Designing a nanobody against a pterin-4-alpha-carbinolamine dehydratase

An aspartate, the first of two in a loop between strands, is the most distinctive residue of our site. It belongs to a putative pterin-4-alpha-carbinolamine dehydratase from Gammaproteobacteria. Every structure and outcome here is computed, and none rests on a binding measurement.

The target: MAKNVPLLDAGELEARLAELNAEALENWTIVDDRLHRRYKFDDFGPAFGFMTQAALVCETMSHHPKWTNVWNVVEIDLLTHRAQGITSLDFELATAMERIARQYLG

The starting nanobody: ELQLVESGGGLVQAGGSLTVSCAASGFPFSYRRMGWSRQAPGKERELVAAISSQGDLEYADTVKGRFTISRDNAKNTLYLQMNSLKPEDTAMYYCAKILIWGGTTTYYWGQGTQVTVSG

In silico complex, binder last:
Amino acid sequence: MAKNVPLLDAGELEARLAELNAEALENWTIVDDRLHRRYKFDDFGPAFGFMTQAALVCETMSHHPKWTNVWNVVEIDLLTHRAQGITSLDFELATAMERIARQYLG
Amino acid sequence: ELQLVESGGGLVQAGGSLTVSCAASGFPFSYRRMGWSRQAPGKERELVAAISSQGDLEYADTVKGRFTISRDNAKNTLYLQMNSLKPEDTAMYYCAKILIWGGTTTYYWGQGTQVTVSG
């Protein structure tokens, strides 16, 4: 059996979400055990640029979002499927995404 | 340790009411989509009710108007109130933790509680 990153409990989720949102340009939320964010960029170029940079982090971490892009909007859901919920890996990726997004949003 | 423990099942007369409960532990209950499934002898398991972390409700057509799902996040407890019970509602009722990801729905089930409806 492969080693699993443990699920975060409700208190850990609340603490990490508060920490993430203190640095985020707009709030992340948790919806049905998925860490959720919607980014709105000025145009398609910046949106795809964000996704391209974020994809390199996903590759390095071997951890990937479910995301959609429609023109200047990128919607993102994060969870760790083998843990059946949110782990520290999801917050690590979300933090990296906020750092990248800041380069494009402002 | 993840656990779903159902209780409250029993024998009830047709037309009667019964509430089953599910005590949940080992995961962040308040953020998770939960549901109730049932399985009658010789039948496939079917989802009868679901409730999202935000309180959105779903019901199977066969129970709509008769069953009510609810949750108490402070107690980590899921409920199914069953009214106007019929013999065809006889089944093992399972609490479910539900994950929908990438178009796939994954379930984790408890041990179940038996509900028997006699005419």
């Amino acid at each position: 059996m492969a080693k699993n990153v443990p699920l975060l409990d409700a208190g850990e989720l609340e603490a990490r979400l508060a920490e993430l949102n203190a640095e985020a340009l707009e709030n992340w939320t948790i919806v049905d055990d998925r860490l959720h964010r919607r980014y709105k960029f000025d145009d398609f170029g910046p949106a795809f640029g964000f996704m391209t940079q974020a994809a390199l982090v996903c590759e390095t971490m071997s951890h990937h979002p479910k995301w959609t892009n429609v023109w200047n909007v990128v919607e993102i859901d994060l969870l760790t499927h083998r843990a059946q919920g949110i782990t520290s890996l999801d917050f690590e990726l979300a933090t990296a995404m906020e750092r990248i997004a800041r380069q494009y949003l402002g | 340790e993840l656990q779903l423990v159902e209780s409250g099942g029993g024998l009830v007369q047709a037309g009667g009411s019964l509430t089953v409960s599910c005590a949940a532990s080992g995961f962040p209950f308040s953020y998770r989509r939960m549901g109730w499934s049932r399985q009658a002898p010789g039948k496939e398991r079917e989802l009868v009710a679901a409730i999202s972390s935000q309180g959105d409700l779903e019901y199977a057509d066969t129970v709509k108007g008769r069953f009510t799902i609810s949750r108490d996040n402070a107690k980590n407890t899921l409920y199914l109130q069953m009214n106007s019970l019929k013999p065809e509602d006889t089944a093992m009722y399972y609490c479910a933790k539900i994950l929908i990801w990438g178009g796939t729905t994954t379930y984790y089930w408890g041990q179940g509680t038996q509900v028997t409806v006699s005419g």

Numbering is sequential along each chain and follows no antibody scheme. That aspartate, target D32, initially meets binder R33 in CDR1 and S53 in CDR2, while target D33 pairs with binder R32. CDR1 also leans on a target helix, and W101 in CDR3 lies across nearby strands. Each mutant is made from, and compared with, the best nanobody so far, which we call the working design.

What happens with S52->H, at a CDR2 serine that only grazes target D32? The mutant underperforms badly in silico and is dropped. No reliable binding arrangement emerges, so there are no contacts to tell us why.

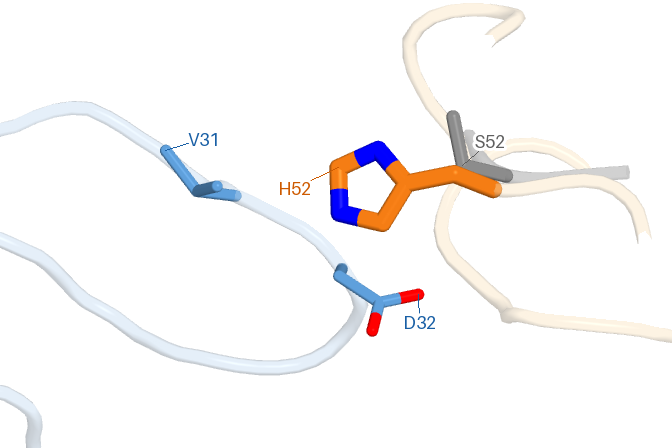
S52->H near target V31 and D32, with the old side chain gray, the new one orange and target residues blue. Here and below, any dashes link polar atoms that lie close in one sampled model; the discussion ignores those that don't recur across predictions.

How does S30->K/Y31->F fare in CDR1, where the serine has no steady partner and the tyrosine rests on target L13 and I30? The pair is predicted to be beneficial and enters the working design. K30 touches target A10 and forms a salt bridge with E14. F31 keeps the tyrosine's contacts, including a backbone hydrogen bond to target D33, and adds A10 and E14. Charge pairing and fuller coverage of the helix may both help, but we cannot separate them.

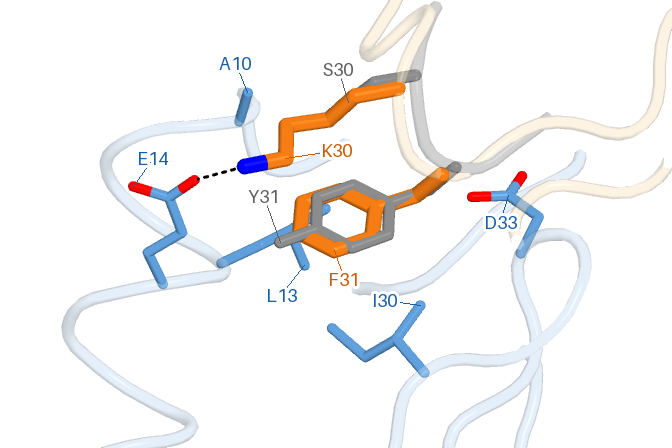
S30->K/Y31->F with target A10, L13, E14, I30 and D33.

Does L57->T matter, at a CDR2 position with no lasting target contact? It is predicted to be neutral, and the leucine stays. Threonine finds no partner either, which probably explains the indifference.

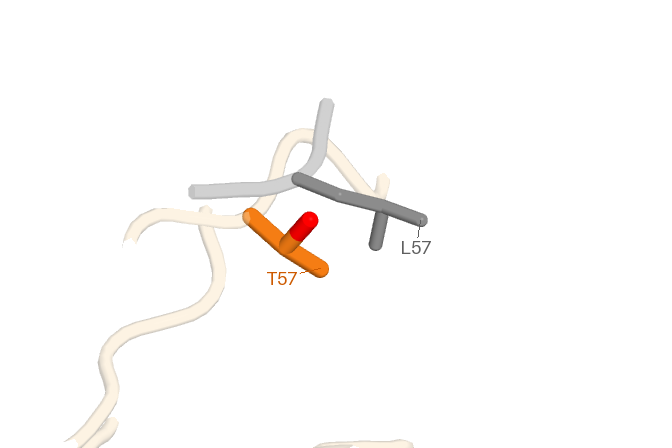
L57->T, with no target residue near enough to draw.

What about R32->Y, given that this CDR1 arginine forms a salt bridge with target D33 and a hydrogen bond to the backbone of Q84? The mutation is computed to be highly unfavorable and is discarded. The nanobody cannot be placed with confidence, so a poor fit of the rigid ring is only a guess.

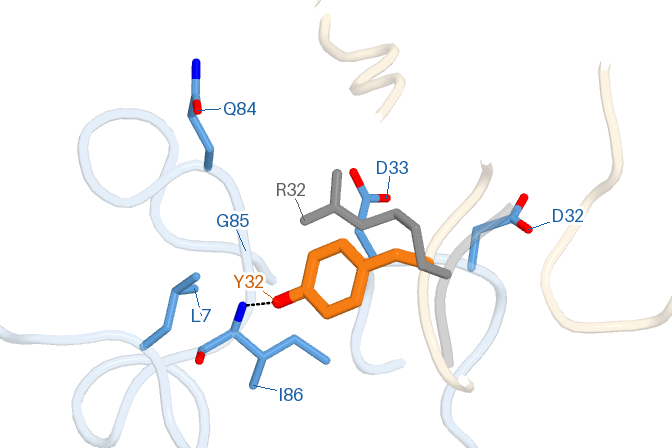
R32->Y among target L7, D32, D33, Q84, G85 and I86.

In CDR3, T106 just brushes target Q84, so what does T106->D do? It is expected to enhance affinity, and we carry it forward. The aspartate hydrogen bonds to target H81 and Q84, plausibly because a carboxylate offers these donors better acceptors than a hydroxyl does.

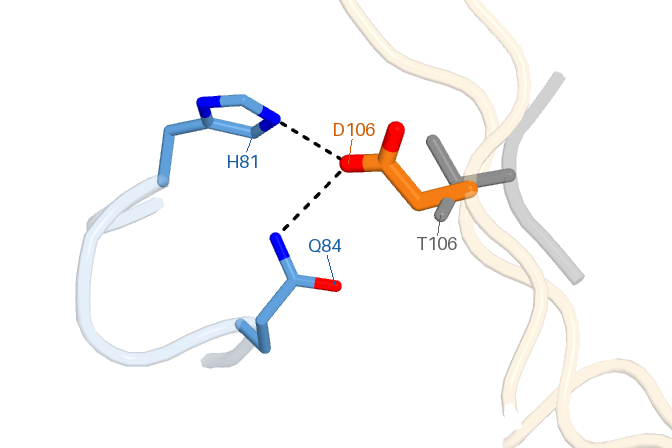
T106->D beside target H81 and Q84.

What follows from F31->M, where the CDR1 ring covers target A10, L13, E14 and I30? This mutant underperforms in silico, so phenylalanine remains. Methionine holds on to target L13, I30 and the backbone bond with D33, but loses A10 and E14. A flexible chain seems to cover the helix less well than a broad ring.

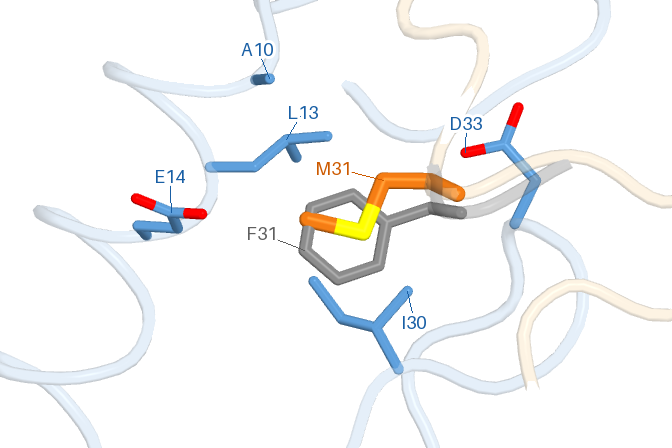
F31->M with target A10, L13, E14, I30 and D33.

Q54 in CDR2 now only skims target I30 and V31. What comes of shortening it by one methylene, with Q54->N? The mutation is predicted to stabilize the complex greatly and joins the working design. N54 settles against target V31, while target D32 gains hydrogen bonds with binder S52 and the backbone of F31, and loses its salt bridge to binder R33. The shorter amide may let both CDRs seat more closely.

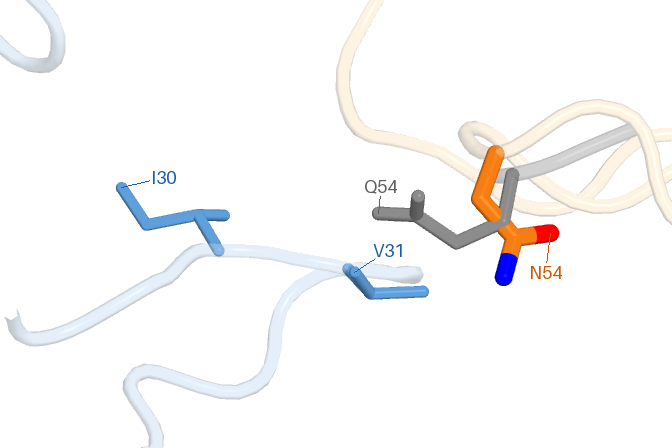
Q54->N beside target I30 and V31.

Binder R32 holds target D33 and Q84, and binder R33 lies against target D32. What would you expect of R32->A/R33->W? The pair is predicted to be strongly deleterious and is set aside. Alanine hardly reaches the aspartates, while tryptophan stays against target D32. Binder K97 takes over the bonds to target D33 and Q84, but binder S52, L99 and D106 lose contacts. The indole may disturb the fit, though neither mutation is tested alone.

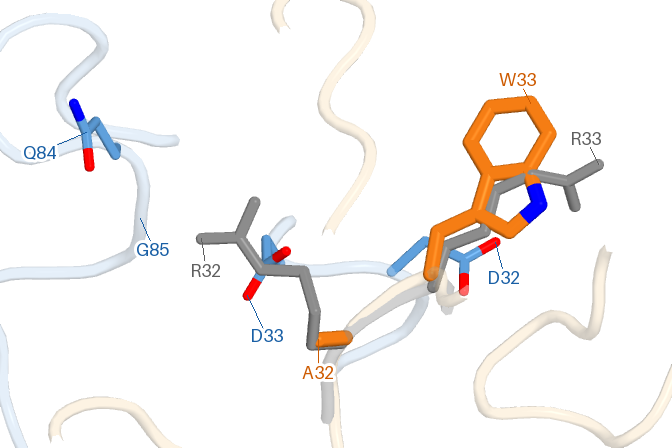
R32->A/R33->W with target D32, D33, Q84 and G85.

And N54->E, which puts an acid where asparagine touches target V31? It is expected to reduce affinity, so we keep N54. Glutamate still touches V31, but target D32 regains its salt bridge with binder R33 and loses its hydrogen bond with binder S52. This echoes the glutamine arrangement, suggesting that length matters, perhaps along with charge.

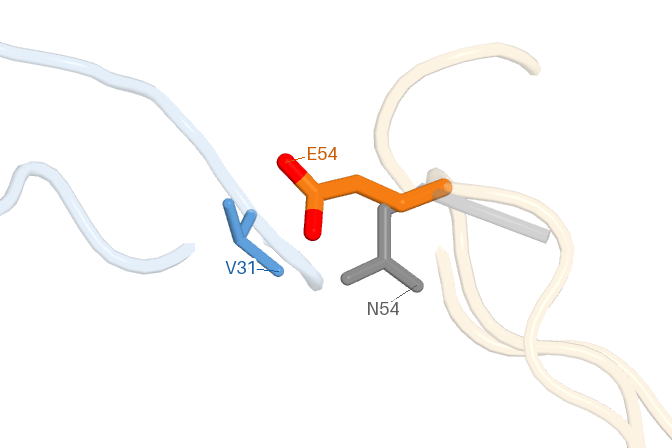
N54->E next to target V31.

How does R32->S do, putting a small hydroxyl in place of the arginine bonded to target D33 and Q84? It outperforms the working design in silico and replaces it. Serine hydrogen bonds to target D33, binder L99 shifts from target L79 to D33, and binder K97 and Y108 engage target Q84, which loses its bond to binder D106. A small polar residue apparently satisfies the aspartate while making room for CDR3.

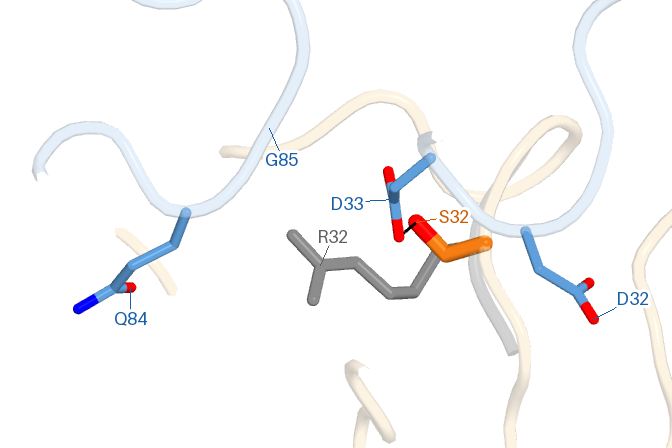
R32->S with target D32, D33, Q84 and G85.

In CDR3, L99 touches target D33 and Q84, and W101 spans target R34, P65, K66, D77, L78, L79 and H81. Where does L99->Y/W101->Y lead? It is computed to be unfavorable and is not kept. Y99 touches target L79 and Q84 and hydrogen bonds to H81, but Y101 retains only L79 and H81. Lost coverage of the strands could be the cost, though either mutation might cause it.

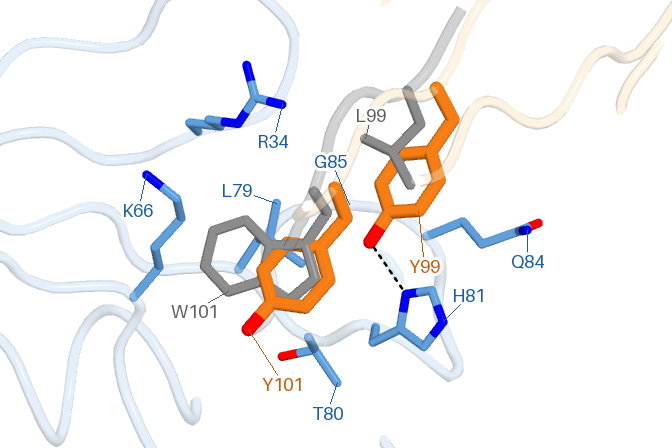
L99->Y/W101->Y with target R34, K66, L79, H81 and Q84.

Target D32 lies against binder R33 and hydrogen bonds with binder S52. What if we make R33->H/S52->H? The pair is predicted to destabilize the complex, and we leave it behind. Both histidines touch D32, and H52 preserves the hydrogen bond, so histidine can fit there in this setting. Binder L99 slips off target D33, but otherwise the contacts explain little.

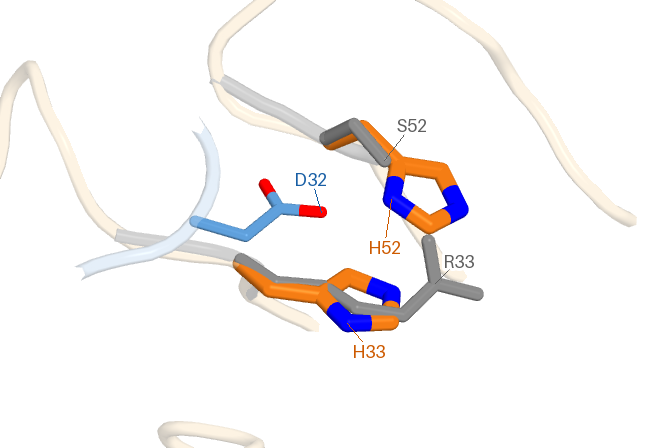
R33->H/S52->H around target D32.

What does an indole do in place of the asparagine resting on target V31, in N54->W? The mutant underperforms in silico, and N54 stays. Tryptophan touches target T29 and V31 and bonds to the backbone of I30, yet binder S52 loses target D32. As with glutamine and glutamate, a larger side chain seems to hinder the seating of CDR2.

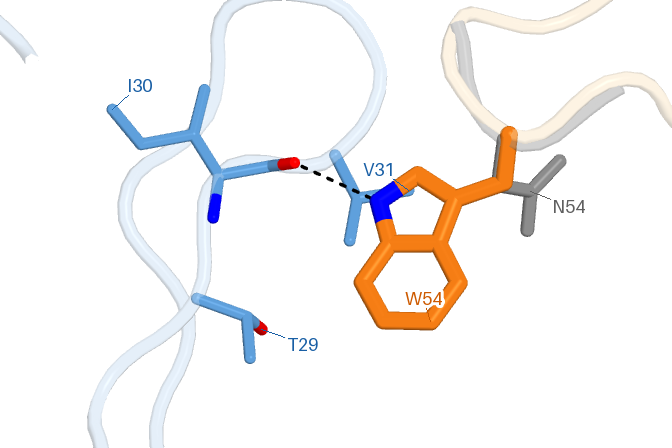
N54->W with target T29, I30 and V31.

S53 in CDR2 hydrogen bonds to both the side chain and backbone of target D32. How does S53->R, a positive charge beside that acid, turn out? It is expected to reduce affinity sharply and is rejected. Arginine keeps a backbone bond to D32 and reaches the backbone of target I30, but the hydroxyl's bonds vanish, and binder F31, S52 and N54 lose contacts too. The serine probably anchors this whole network.

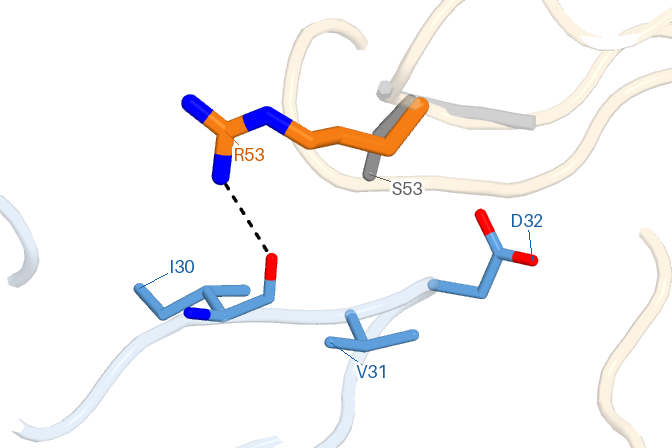
S53->R with target I30, V31 and D32.

What of K30->W/L99->V, where the lysine meets target A10 and E14 and the leucine meets target D33 and Q84? The combination is predicted to be deleterious and goes no further. The salt bridge to E14 disappears, and both new side chains make only glancing contact. Either loss could account for the result.

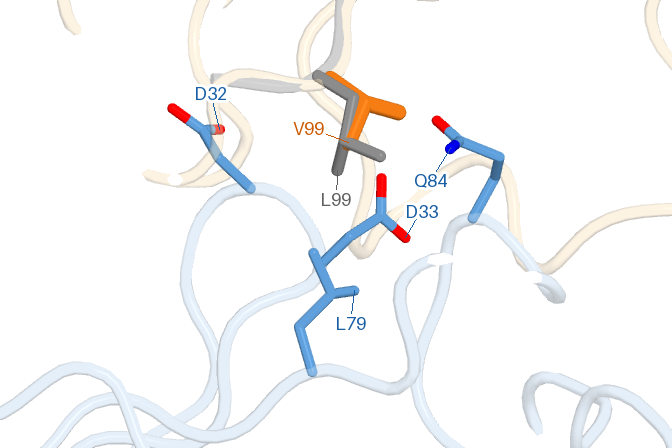
L99->V with target D32, D33, L79 and Q84.

How does W101->Y behave alone, replacing the indole spread over the target's strands? It is predicted to be neutral, and the working design keeps tryptophan. Tyrosine lies against target K66, D77 and L79 and hydrogen bonds to the backbones of H64 and K66, perhaps offsetting its smaller surface. The earlier double tyrosine mutant therefore likely suffers from Y99 or from the combination.

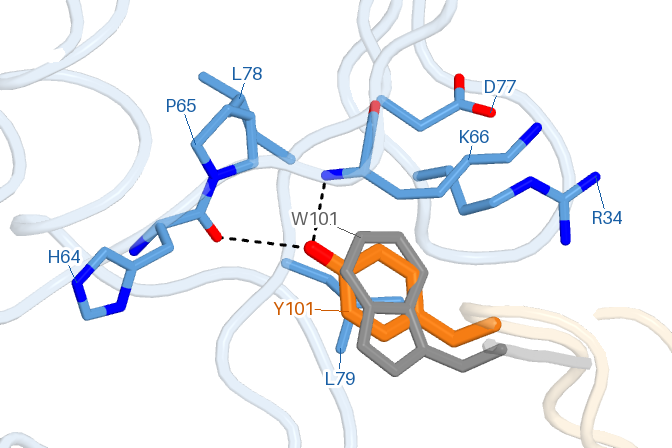
W101->Y with target R34, H64, P65, K66, D77, L78 and L79.

Binder F31 covers the target's helix and I30, while binder D106 by now only brushes target H81. What happens on restoring the starting residues with F31->Y/D106->T? The mutant performs about equally in silico and is not adopted. Both residues reproduce the contacts of those they replace. The aspartate's earlier advantage may have faded with its hydrogen bonds, although opposing effects could also cancel.

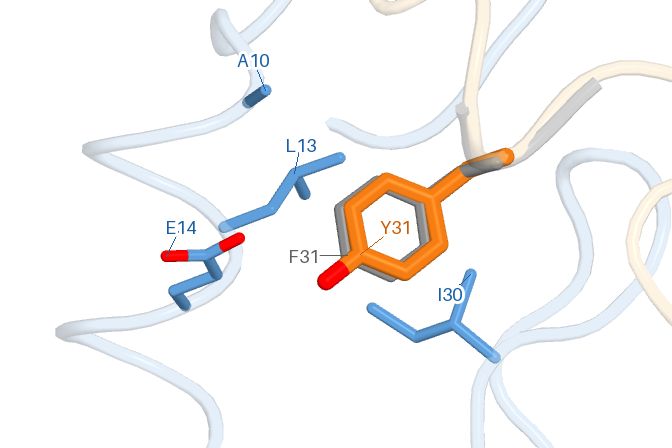
F31->Y with target A10, L13, E14 and I30.

What does R33->H do by itself, at the arginine lying against target D32? The change is computed to be unfavorable, so arginine remains. Histidine still touches D32, but binder S52 loses its hydrogen bond there. Arginine's reach or charge may suit this acidic spot even without a salt bridge.

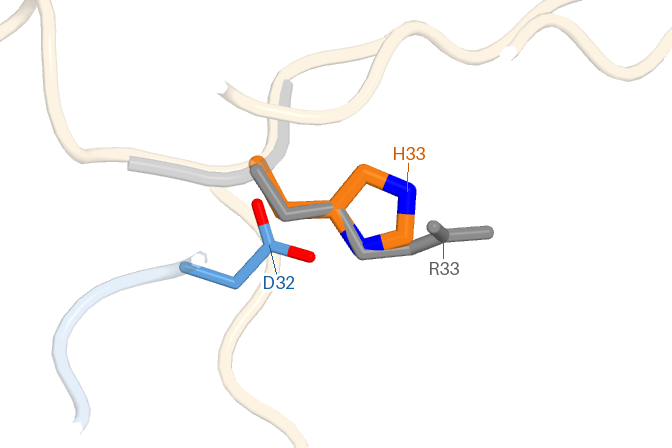
R33->H beside target D32.

And F31->D, a carboxylate replacing the ring on target A10, L13, E14 and I30? It is predicted to destabilize the complex and is dropped. The backbone bonds survive, but the side chain touches only target I30, while binder K30 loses target A10 and binder N54 loses target V31. A short acid presumably suits neither the nonpolar patch nor nearby target E14.

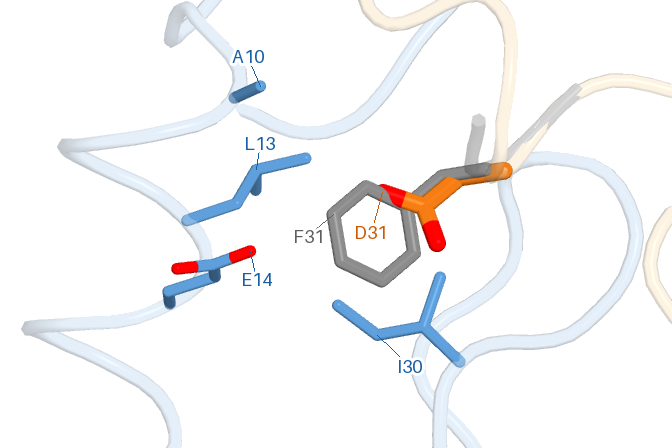
F31->D with target A10, L13, E14 and I30.

The best design overall carries S30->K/Y31->F/R32->S/Q54->N/T106->D. It far outperforms the starting nanobody in silico, and its interface is predicted with confidence.

Its sequence: ELQLVESGGGLVQAGGSLTVSCAASGFPFKFSRMGWSRQAPGKERELVAAISSNGDLEYADTVKGRFTISRDNAKNTLYLQMNSLKPEDTAMYYCAKILIWGGTTDYYWGQGTQVTVSG

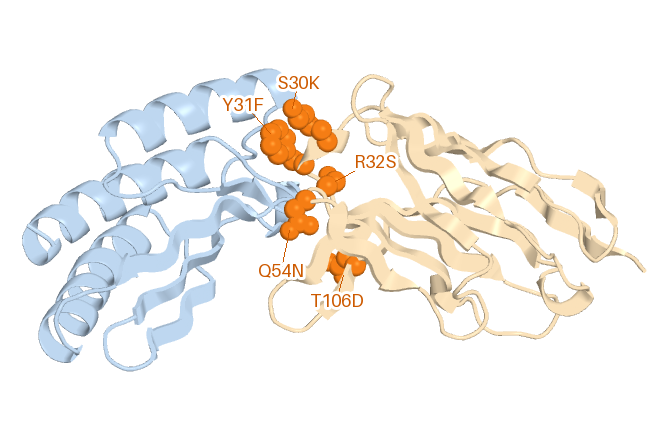
The final complex, with the target pale blue, the binder pale orange and side chains that differ from the start as orange spheres.

So what does this target want from a binder? Around its V31, D32 and D33, the predictions favor small polar side chains: serines at binder positions 32, 52 and 53 and asparagine at 54, with arginine retained at 33. Against its helix they favor an aromatic ring at binder position 31, with lysine at 30 facing target E14. Over its strands they accept tryptophan or tyrosine at binder position 101, while binder K97, L99 and Y108 gather around target Q84. Aspartate at binder position 106 appears useful when it can hydrogen bond.

The predictions disfavor tyrosine at binder position 32, histidine at 33, larger residues at 52 through 54, and a flexible or acidic replacement for the ring at 31. Above all, they suggest that this acidic loop is better met by closely fitted hydrogen bonds than by more arginines.